The target was a DUF3630 domain-containing protein from Campylobacterota.

Target sequence: MSLLIPVDSNRRHEALLTTLDATEYWAFIELNEGQIENCTFYKEKDDINAFIETLIVQNDQEYVWQFQQEDISVLVAPTQRSIDEIVEAFLFSELHELK

Starting antibody Fv, numbered sequentially along each chain: VH: EVQLVQSGAEVKKPGESLKISCKGSGYTFTIHLIGWVRQMPGKGLEWMGIILPSSGSTRYSPSFQGQVTISADKSISTAYLQWSSLKASDTAMYYCARVELQEPGMLYLDYWGQGTLVTVSS VL: QSVLTQPPSVSGAPGQRVTISCTGSSSYMGADTYVHWYQQLPGTAPKLLIYGDNNRPSGVPDRFSGSKSGTSASLAITGLQSEDEADYYCQSKKSGSSYLVFGGGTKLTVL

The two are predicted to dock like this:
């Protein structure tokens, strides 16, 4: 499974979820066996040459049309901000679909 | 073949501790959540909580928060449900189940253990 | 009291069609939710019967079907057989939560 998270840092343990407009880095997370297998940071979304399954956004007001046209699922992390918080909430099905 | 095998029936007295087990086989144990369900005699199914075996993180139903402890030992593919002090009202059948996350927003119980009957009486 | 409402019992003759309803508030039964169904034969553990509103796992006969519309879900059983006599439970969860809820259960009697 793969997650894409717009963040404010390129350090896994410091990075916090931003709005799409405030993105400094794109964190690309690969999950295996219920754990983060890889966490890779990209300055530009288009530099990611892997399949992106899910985009994480901060709130329901985010403009995600371009991602939805690529069949990328969009989830909202209403309270989670760190990468590890977001991944755990994803695995417990605690993130909701964008309305 | 996916199997969840639970520990045998227990007869206990009020105030005693108990730890029952659920061993998974036929799949990679750390990929799936394990949930616990209570069924009191003659009653319906009640959700107790779940664990992610890879991290040991848990989520409890509000009714069971502070009443039981859910844990796992991923090295032996086993989840546990335990009480520090049993009450007569804990008399029930307890099921473990594998919780599947197929899509965001979807959690369901695809394989169930055979159940562990716990009887608590004076 | 259960958050999901099921009739306490339903009955039918062999060969007939029966339905079992499951209803609740929009937070548990609305557009962002899924309903799952379990069969519990007498003296046995529950078994997954339907998941994601209308999907059958391998080994479940096609005479069992599920549907969901609005805040109501339904389990339909056609060609009713004596071995279908069991308790049936619906299950959902609130969107954005890991708190699962079961319906109160429906006892199916085959006459």
């Amino acid at each position: 499974m793969s997650l894409l998270i717009p963040v404010d840092s390129n350090r896994r343990h410091e990075a916090l979820l931003t709005t799409l407009d405030a993105t400094e880095y794109w964190a690309f997370i690969e999950l295996n066996e219920g754990q983060i297998e890889n966490c890779t940071f990209y300055k530009e979304k288009d530099d990611i040459n892997a399949f992106i399954e899910t985009l994480i956004v901060q709130n329901d007001q985010e403009y995600v049309w371009q991602f939805q046209q690529e069949d990328i699922s969009v989830l909202v992390a209403p309270t989670q901000r760190s990468i590890d918080e977001i991944v755990e909430a994803f695995l417990f099905s605690e993130l909701h679909e964008l309305k | 073949e996916v199997q969840l095998v639970q520990s045998g029936a227990e007869v206990k007295k009020p105030g005693e501790s108990l730890k029952i087990s659920c061993k998974g086989s036929g799949y990679t144990f750390t990929i799936h959540l394990i949930g616990w369900v209570r069924q009191m005699p003659g009653k319906g199914l009640e959700w107790m909580g779940i664990i992610l075996p890879s991290s040991g993180s848990t989520r409890y139903s509000p009714s069971f928060q502070g009443q039981v402890t859910i844990s796992a030992d991923k090295s032996i593919s086993t989840a546990y449900l335990q009480w520090s002090s049993l009450k007569a009202s804990d008399t029930a059948m307890y099921y473990c189940a594998r919780v599947e996350l197929q899509e965001p927003g979807m959690l369901y119980l695809d394989y169930w253990g055979q159940g562990t009957l716990v009887t608590v009486s004076s | 009291q259960s958050v999901l409402t099921q009739p306490p019992s339903v009955s039918g003759a062999p060969g007939q069609r029966v339905t079992i309803s499951c209803t609740g508030s929009s937070s548990y039964m609305g557009a962002d939710t899924y309903v799952h169904w379990y069969q519990q034969l007498p003296g046995t553990a529950p078994k997954l019967l339907i998941y994601g509103d209308n999907n059958r796992p391998s080994g479940v006969p096609d005479r069992f079907s599920g549907s969901k519309s609005g805040t109501s879900a339904s389990l339909a059983i056609t060609g009713l057989q004596s071995e279908d006599e069991a308790d049936y439970y619906c299950q959902s969860k609130k969107s954005g939560s890991s708190y699962l809820v079961f319906g109160g259960g429906t006892k199916l009697t085959v006459l």

All structures and changes in binding described here were computational predictions, and none was checked by experiment.

The first variant, heavy-chain Ser55→Arg, replaced a CDR-H2 serine that only grazed target Glu88. The predicted effect was neutral, and the starting design remained the incumbent. The arginine formed a salt bridge with Glu88, and heavy-chain Thr30 gained a hydrogen bond to target Glu33. Glu88 was already paired with heavy-chain Arg59, so a second cation may have had little to add.

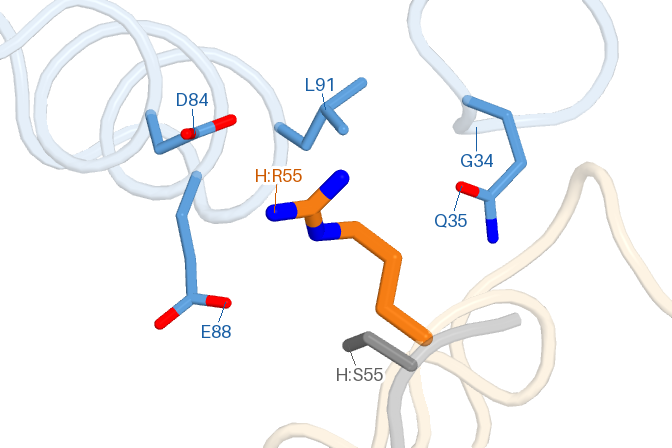
Heavy-chain Ser55→Arg near target Glu88, with the old side chain gray, the new one orange and target residues blue. Here and below, any dashes link polar atoms that lie close in one sampled model; the text follows the consensus of the predictions, so the two can differ.

Heavy-chain Ile50→Leu altered a CDR-H2 residue lying against target Phe92. The variant tied with the incumbent in silico. Leucine met the same ring, suggesting that either aliphatic shape could serve there.

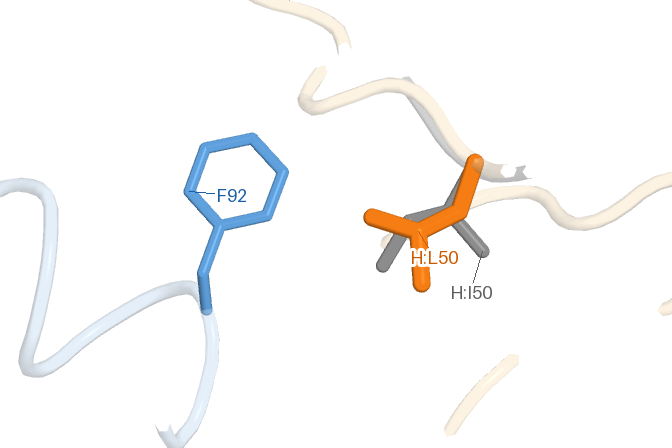
Heavy-chain Ile50→Leu beside target Phe92.

In CDR-H3, heavy-chain Leu101→Phe enlarged a side chain that rested on target Leu91. By the score, it made no difference. The phenylalanine lay against target Phe90 and Ser93 instead, apparently exchanging one contact for others of similar worth.

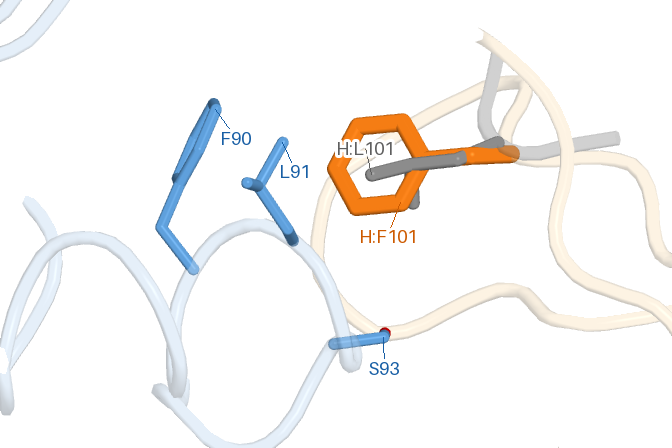
Heavy-chain Leu101→Phe with target Phe90, Leu91 and Ser93.

Light-chain Tyr34→Asp removed a CDR-L1 ring that just reached target Glu97. The prediction was essentially unchanged. The aspartate made no lasting contact, while heavy-chain Pro104 shifted from target Leu75 to Phe90. The tyrosine had probably contributed little.

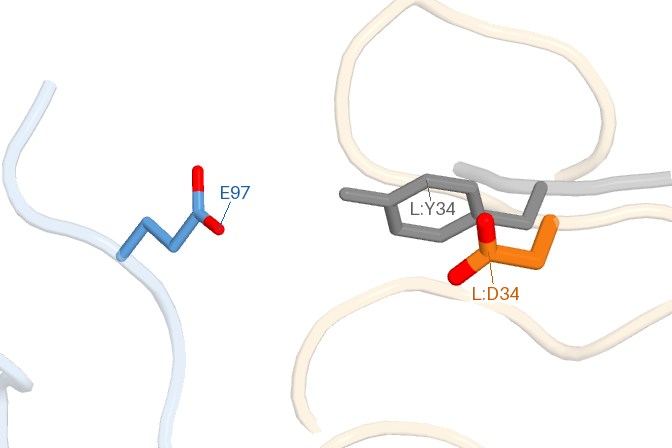
Light-chain Tyr34→Asp near target Glu97.

Heavy-chain Leu101→Gln put a polar amide in place of the leucine touching target Leu91. This variant outperformed the starting design in silico and became the incumbent. The glutamine sat against target Ser93 and hydrogen-bonded to it, although heavy-chain Glu103 now lay near the like-charged target Glu97. Phenylalanine had also reached Ser93 without benefit, so the hydrogen bond to this loop residue was the likelier source of the gain.

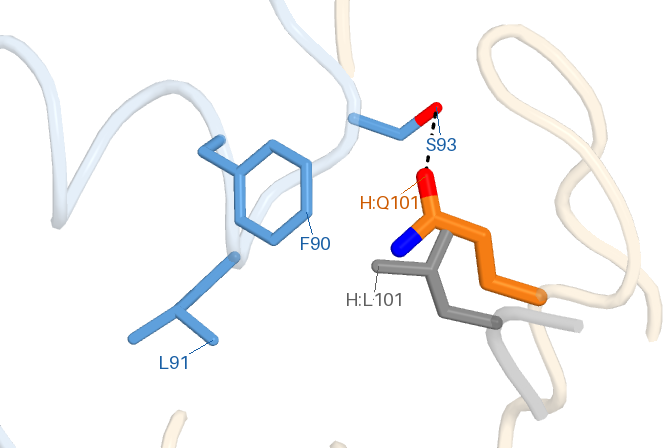
Heavy-chain Leu101→Gln with target Phe90, Leu91 and Ser93.

With Gln101 carried forward, heavy-chain Thr28→Ile changed a CDR-H1 residue in contact with target Glu33. The result was level with the incumbent by the score. Isoleucine kept the contact, which suggested that the threonine hydroxyl was dispensable.

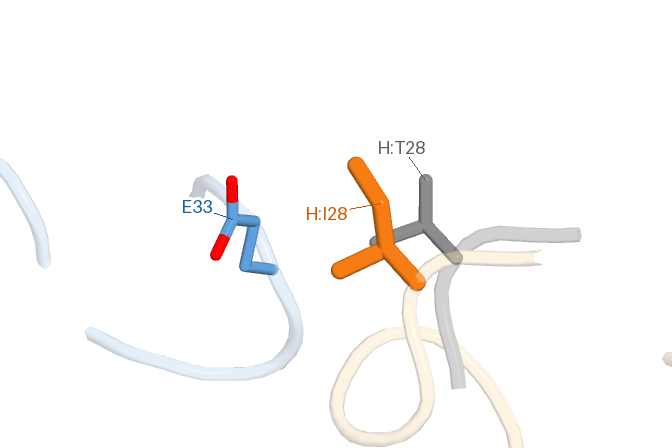
Heavy-chain Thr28→Ile beside target Glu33.

Light-chain Lys94→Glu reversed a charge in CDR-L3, at a position with no persistent target contact. It had no appreciable predicted effect. The glutamate likewise stayed clear of the target. Heavy-chain Glu103 was no longer close to target Glu97, but relieving that apparent repulsion seemed to count for little.

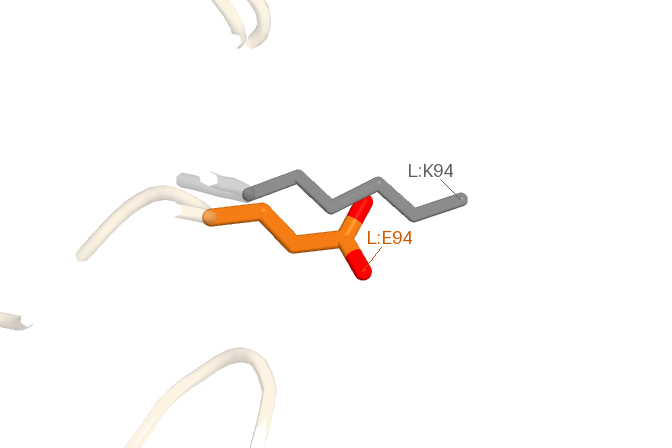
Light-chain Lys94→Glu, with no target residue near enough to be drawn.

Next came heavy-chain Pro104→Val, at the CDR-H3 proline that leaned on Leu75 in a target strand. The variant matched the incumbent in silico. Valine preserved the hydrophobic contact, and heavy-chain Glu103 again parted from target Glu97. The loop apparently did not depend on the proline ring to reach Leu75.

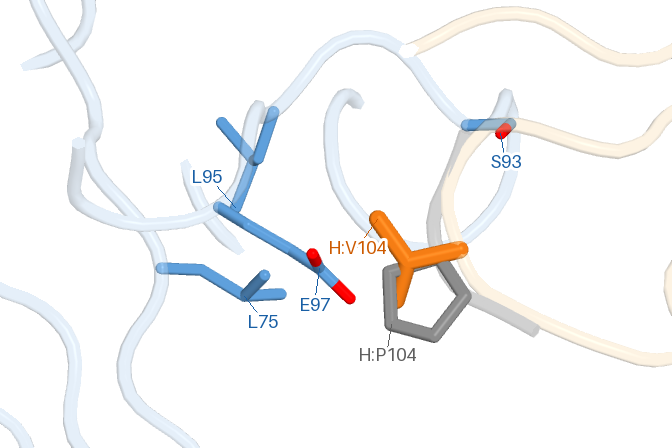
Heavy-chain Pro104→Val with target Leu75, Ser93, Leu95 and Glu97.

Heavy-chain Ser54→Gln lengthened a CDR-H2 residue that touched target Gly34 and Gln35, hydrogen-bonding to the backbone of the first and, through its own backbone, to the second. The predicted effect was neutral. Glutamine touched both residues and bonded to Gln35 but gave up the bond to Gly34, plausibly an even trade.

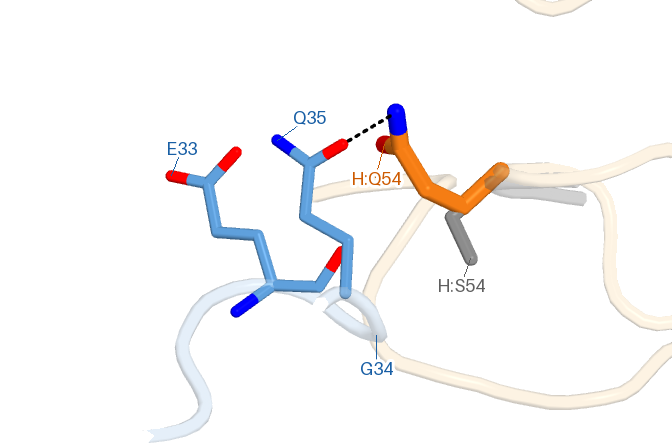
Heavy-chain Ser54→Gln with target Glu33, Gly34 and Gln35.

Further along CDR-H2, heavy-chain Ser57→Phe replaced a serine that hydrogen-bonded to target Glu88 and touched Phe92. The variant was far inferior by the score and was discarded. The ring contacted both helical residues, and heavy-chain Pro104 gained a contact with target Glu97, but the hydrogen bond was gone. Placing a bulky nonpolar group against a carboxylate while removing its polar partner probably explained the cost.

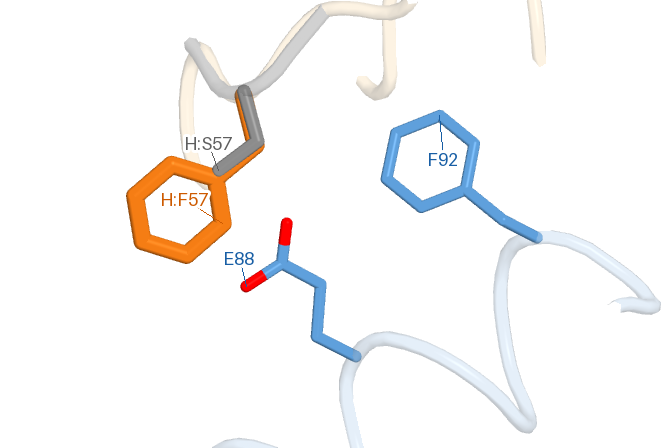
Heavy-chain Ser57→Phe with target Glu88 and Phe92.

Light-chain Asp32→Leu removed a CDR-L1 charge that brushed the target's terminal Lys99. The variant neither gained nor lost ground in silico. Leucine made fuller contact with Lys99, but packing against a chain end, which is often mobile, may have been worth little.

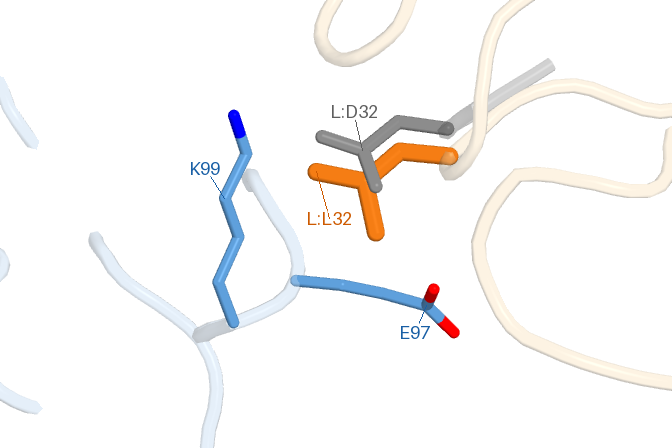
Light-chain Asp32→Leu near target Glu97 and Lys99.

Light-chain Asp32→Tyr put an aromatic ring in place of the same aspartate at the fringe of target Lys99. This too was equivalent to the incumbent by the score. Tyrosine reached both Glu97 and Lys99 of the target. With acidic, aliphatic and aromatic residues faring alike, this edge of the site appeared undiscriminating.

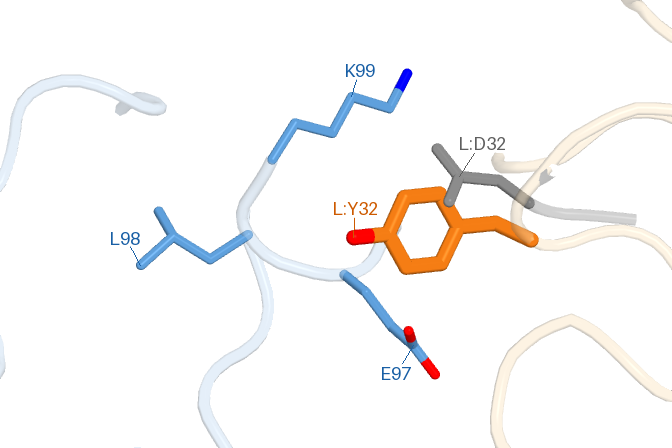
Light-chain Asp32→Tyr with target Glu97, Leu98 and Lys99.

Heavy-chain Thr28→Val swapped a hydroxyl for a methyl on the residue adjoining target Glu33. Predicted binding stayed about the same. Valine retained the contact, as isoleucine had, consistent with a position that accepted any of these β-branched side chains.

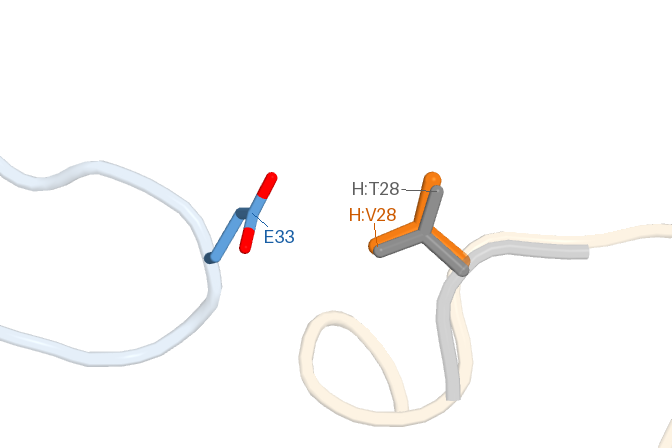
Heavy-chain Thr28→Val beside target Glu33.

In CDR-L3, light-chain Lys93→His replaced a lysine that donated a hydrogen bond to the backbone of target Ser93. The predicted effect was negative, so the lysine stayed. Histidine only skimmed Ser93, probably because it lacked the reach to make that bond. Heavy-chain Thr28 also lost touch with target Glu33, a change the local contacts did not explain.

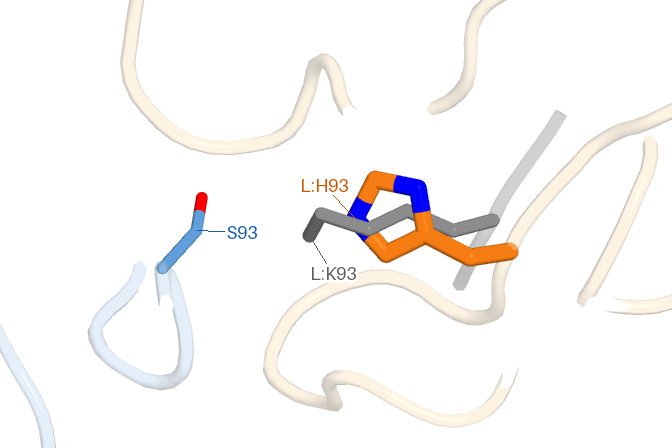
Light-chain Lys93→His near target Ser93.

Heavy-chain Ile31→Ala trimmed a CDR-H1 side chain that lay against target Glu33. Superior by the score, this variant became the incumbent, now carrying both Ala31 and Gln101. The alanine made only glancing contact with target Glu33 and Gly34. Elsewhere, heavy-chain Gln101 gained a hydrogen bond to the backbone of target Leu91, light-chain Lys93 gained one to the target Ser93 side chain, and heavy-chain Glu103 drew away from target Glu97. The benefit may therefore have been indirect, with less hydrophobic bulk beside a glutamate letting the antibody settle into better polar contacts.

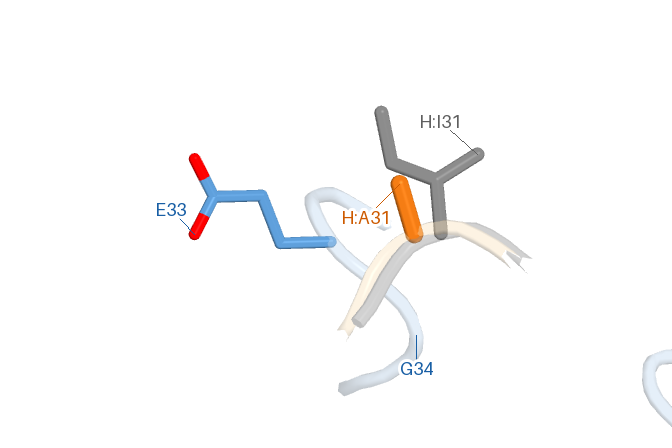
Heavy-chain Ile31→Ala with target Glu33 and Gly34.

On that background, heavy-chain Ser54→Ala removed the hydroxyl from a serine that touched target Gly34 and bonded to its backbone. The variant drew level in silico and was not retained. Alanine nestled against target Gly34 and Gln35, and light-chain Asp32 was no longer near the like charge of target Glu97. As with glutamine, the bond to Gly34 seemed expendable.

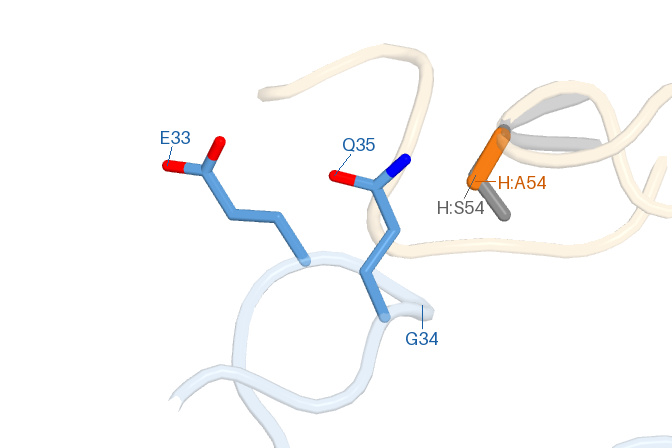
Heavy-chain Ser54→Ala with target Glu33, Gly34 and Gln35.

Heavy-chain Ser57→Met introduced a flexible, nonpolar side chain where serine bonded to target Glu88 and contacted Phe92. It underperformed the incumbent in silico. Methionine touched both residues without supplying the hydrogen bond, and light-chain Lys93 lost its bond to the target Ser93 side chain. Together with phenylalanine, this pointed to a preference for a small hydroxyl residue, although neither mutation separated added bulk from lost bonding.

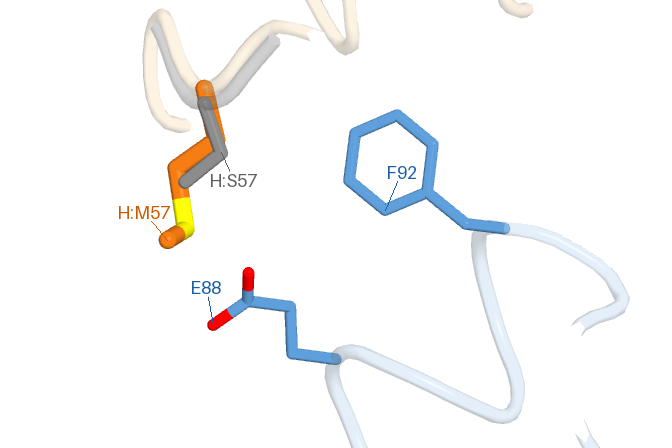
Heavy-chain Ser57→Met with target Glu88 and Phe92.

The best design overall was heavy-chain Ile31→Ala + Leu101→Gln, with the light chain unchanged. It outperformed the starting antibody in silico, and its interface was modelled with moderate confidence.

Final design: VH: EVQLVQSGAEVKKPGESLKISCKGSGYTFTAHLIGWVRQMPGKGLEWMGIILPSSGSTRYSPSFQGQVTISADKSISTAYLQWSSLKASDTAMYYCARVEQQEPGMLYLDYWGQGTLVTVSS VL: QSVLTQPPSVSGAPGQRVTISCTGSSSYMGADTYVHWYQQLPGTAPKLLIYGDNNRPSGVPDRFSGSKSGTSASLAITGLQSEDEADYYCQSKKSGSSYLVFGGGTKLTVL

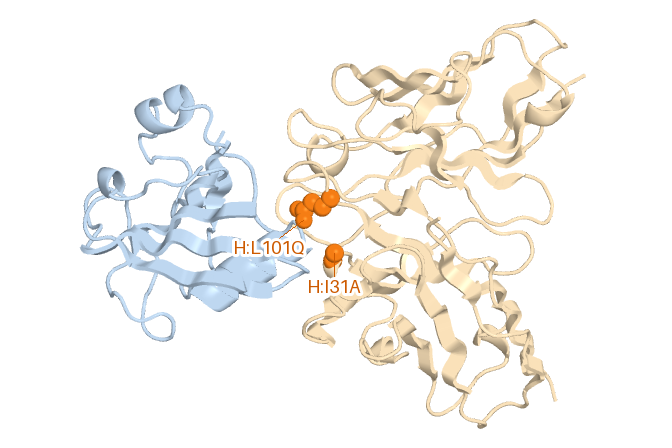
The final complex, with the target pale blue, the antibody pale orange and the side chains from heavy-chain Ile31→Ala + Leu101→Gln as orange spheres.

Taken together, the predictions favored a binder centered on the target stretch from Glu88 to Glu94, where a helix gave way to a loop. Target Phe92 was met by the aliphatic heavy-chain Leu33, Ile50 and Leu52, with leucine equally acceptable at position 50. Heavy-chain Arg59 formed salt bridges with target Glu88 and Glu94, and light-chain Ser98 hydrogen-bonded to the latter. Apart from position 50, these residues were never mutated, so their importance was inferred from the model alone.

The clearest predicted preferences were for well-placed hydrogen bonds: a small serine at heavy-chain 57 for target Glu88, a glutamine at heavy-chain 101 for target Ser93 and the Leu91 backbone, and a long lysine at light-chain 93 for target Ser93. Beside target Glu33, alanine was favored over isoleucine at heavy-chain 31. The substitutions tried at heavy-chain 28, 54, 55 and 104 and light-chain 32, 34 and 94 made little difference, even when they added packing or a salt bridge. The changes to avoid, by these predictions, were a large nonpolar residue at heavy-chain 57 and a shorter side chain such as histidine at light-chain 93, each of which gave up a hydrogen bond at the center of the site.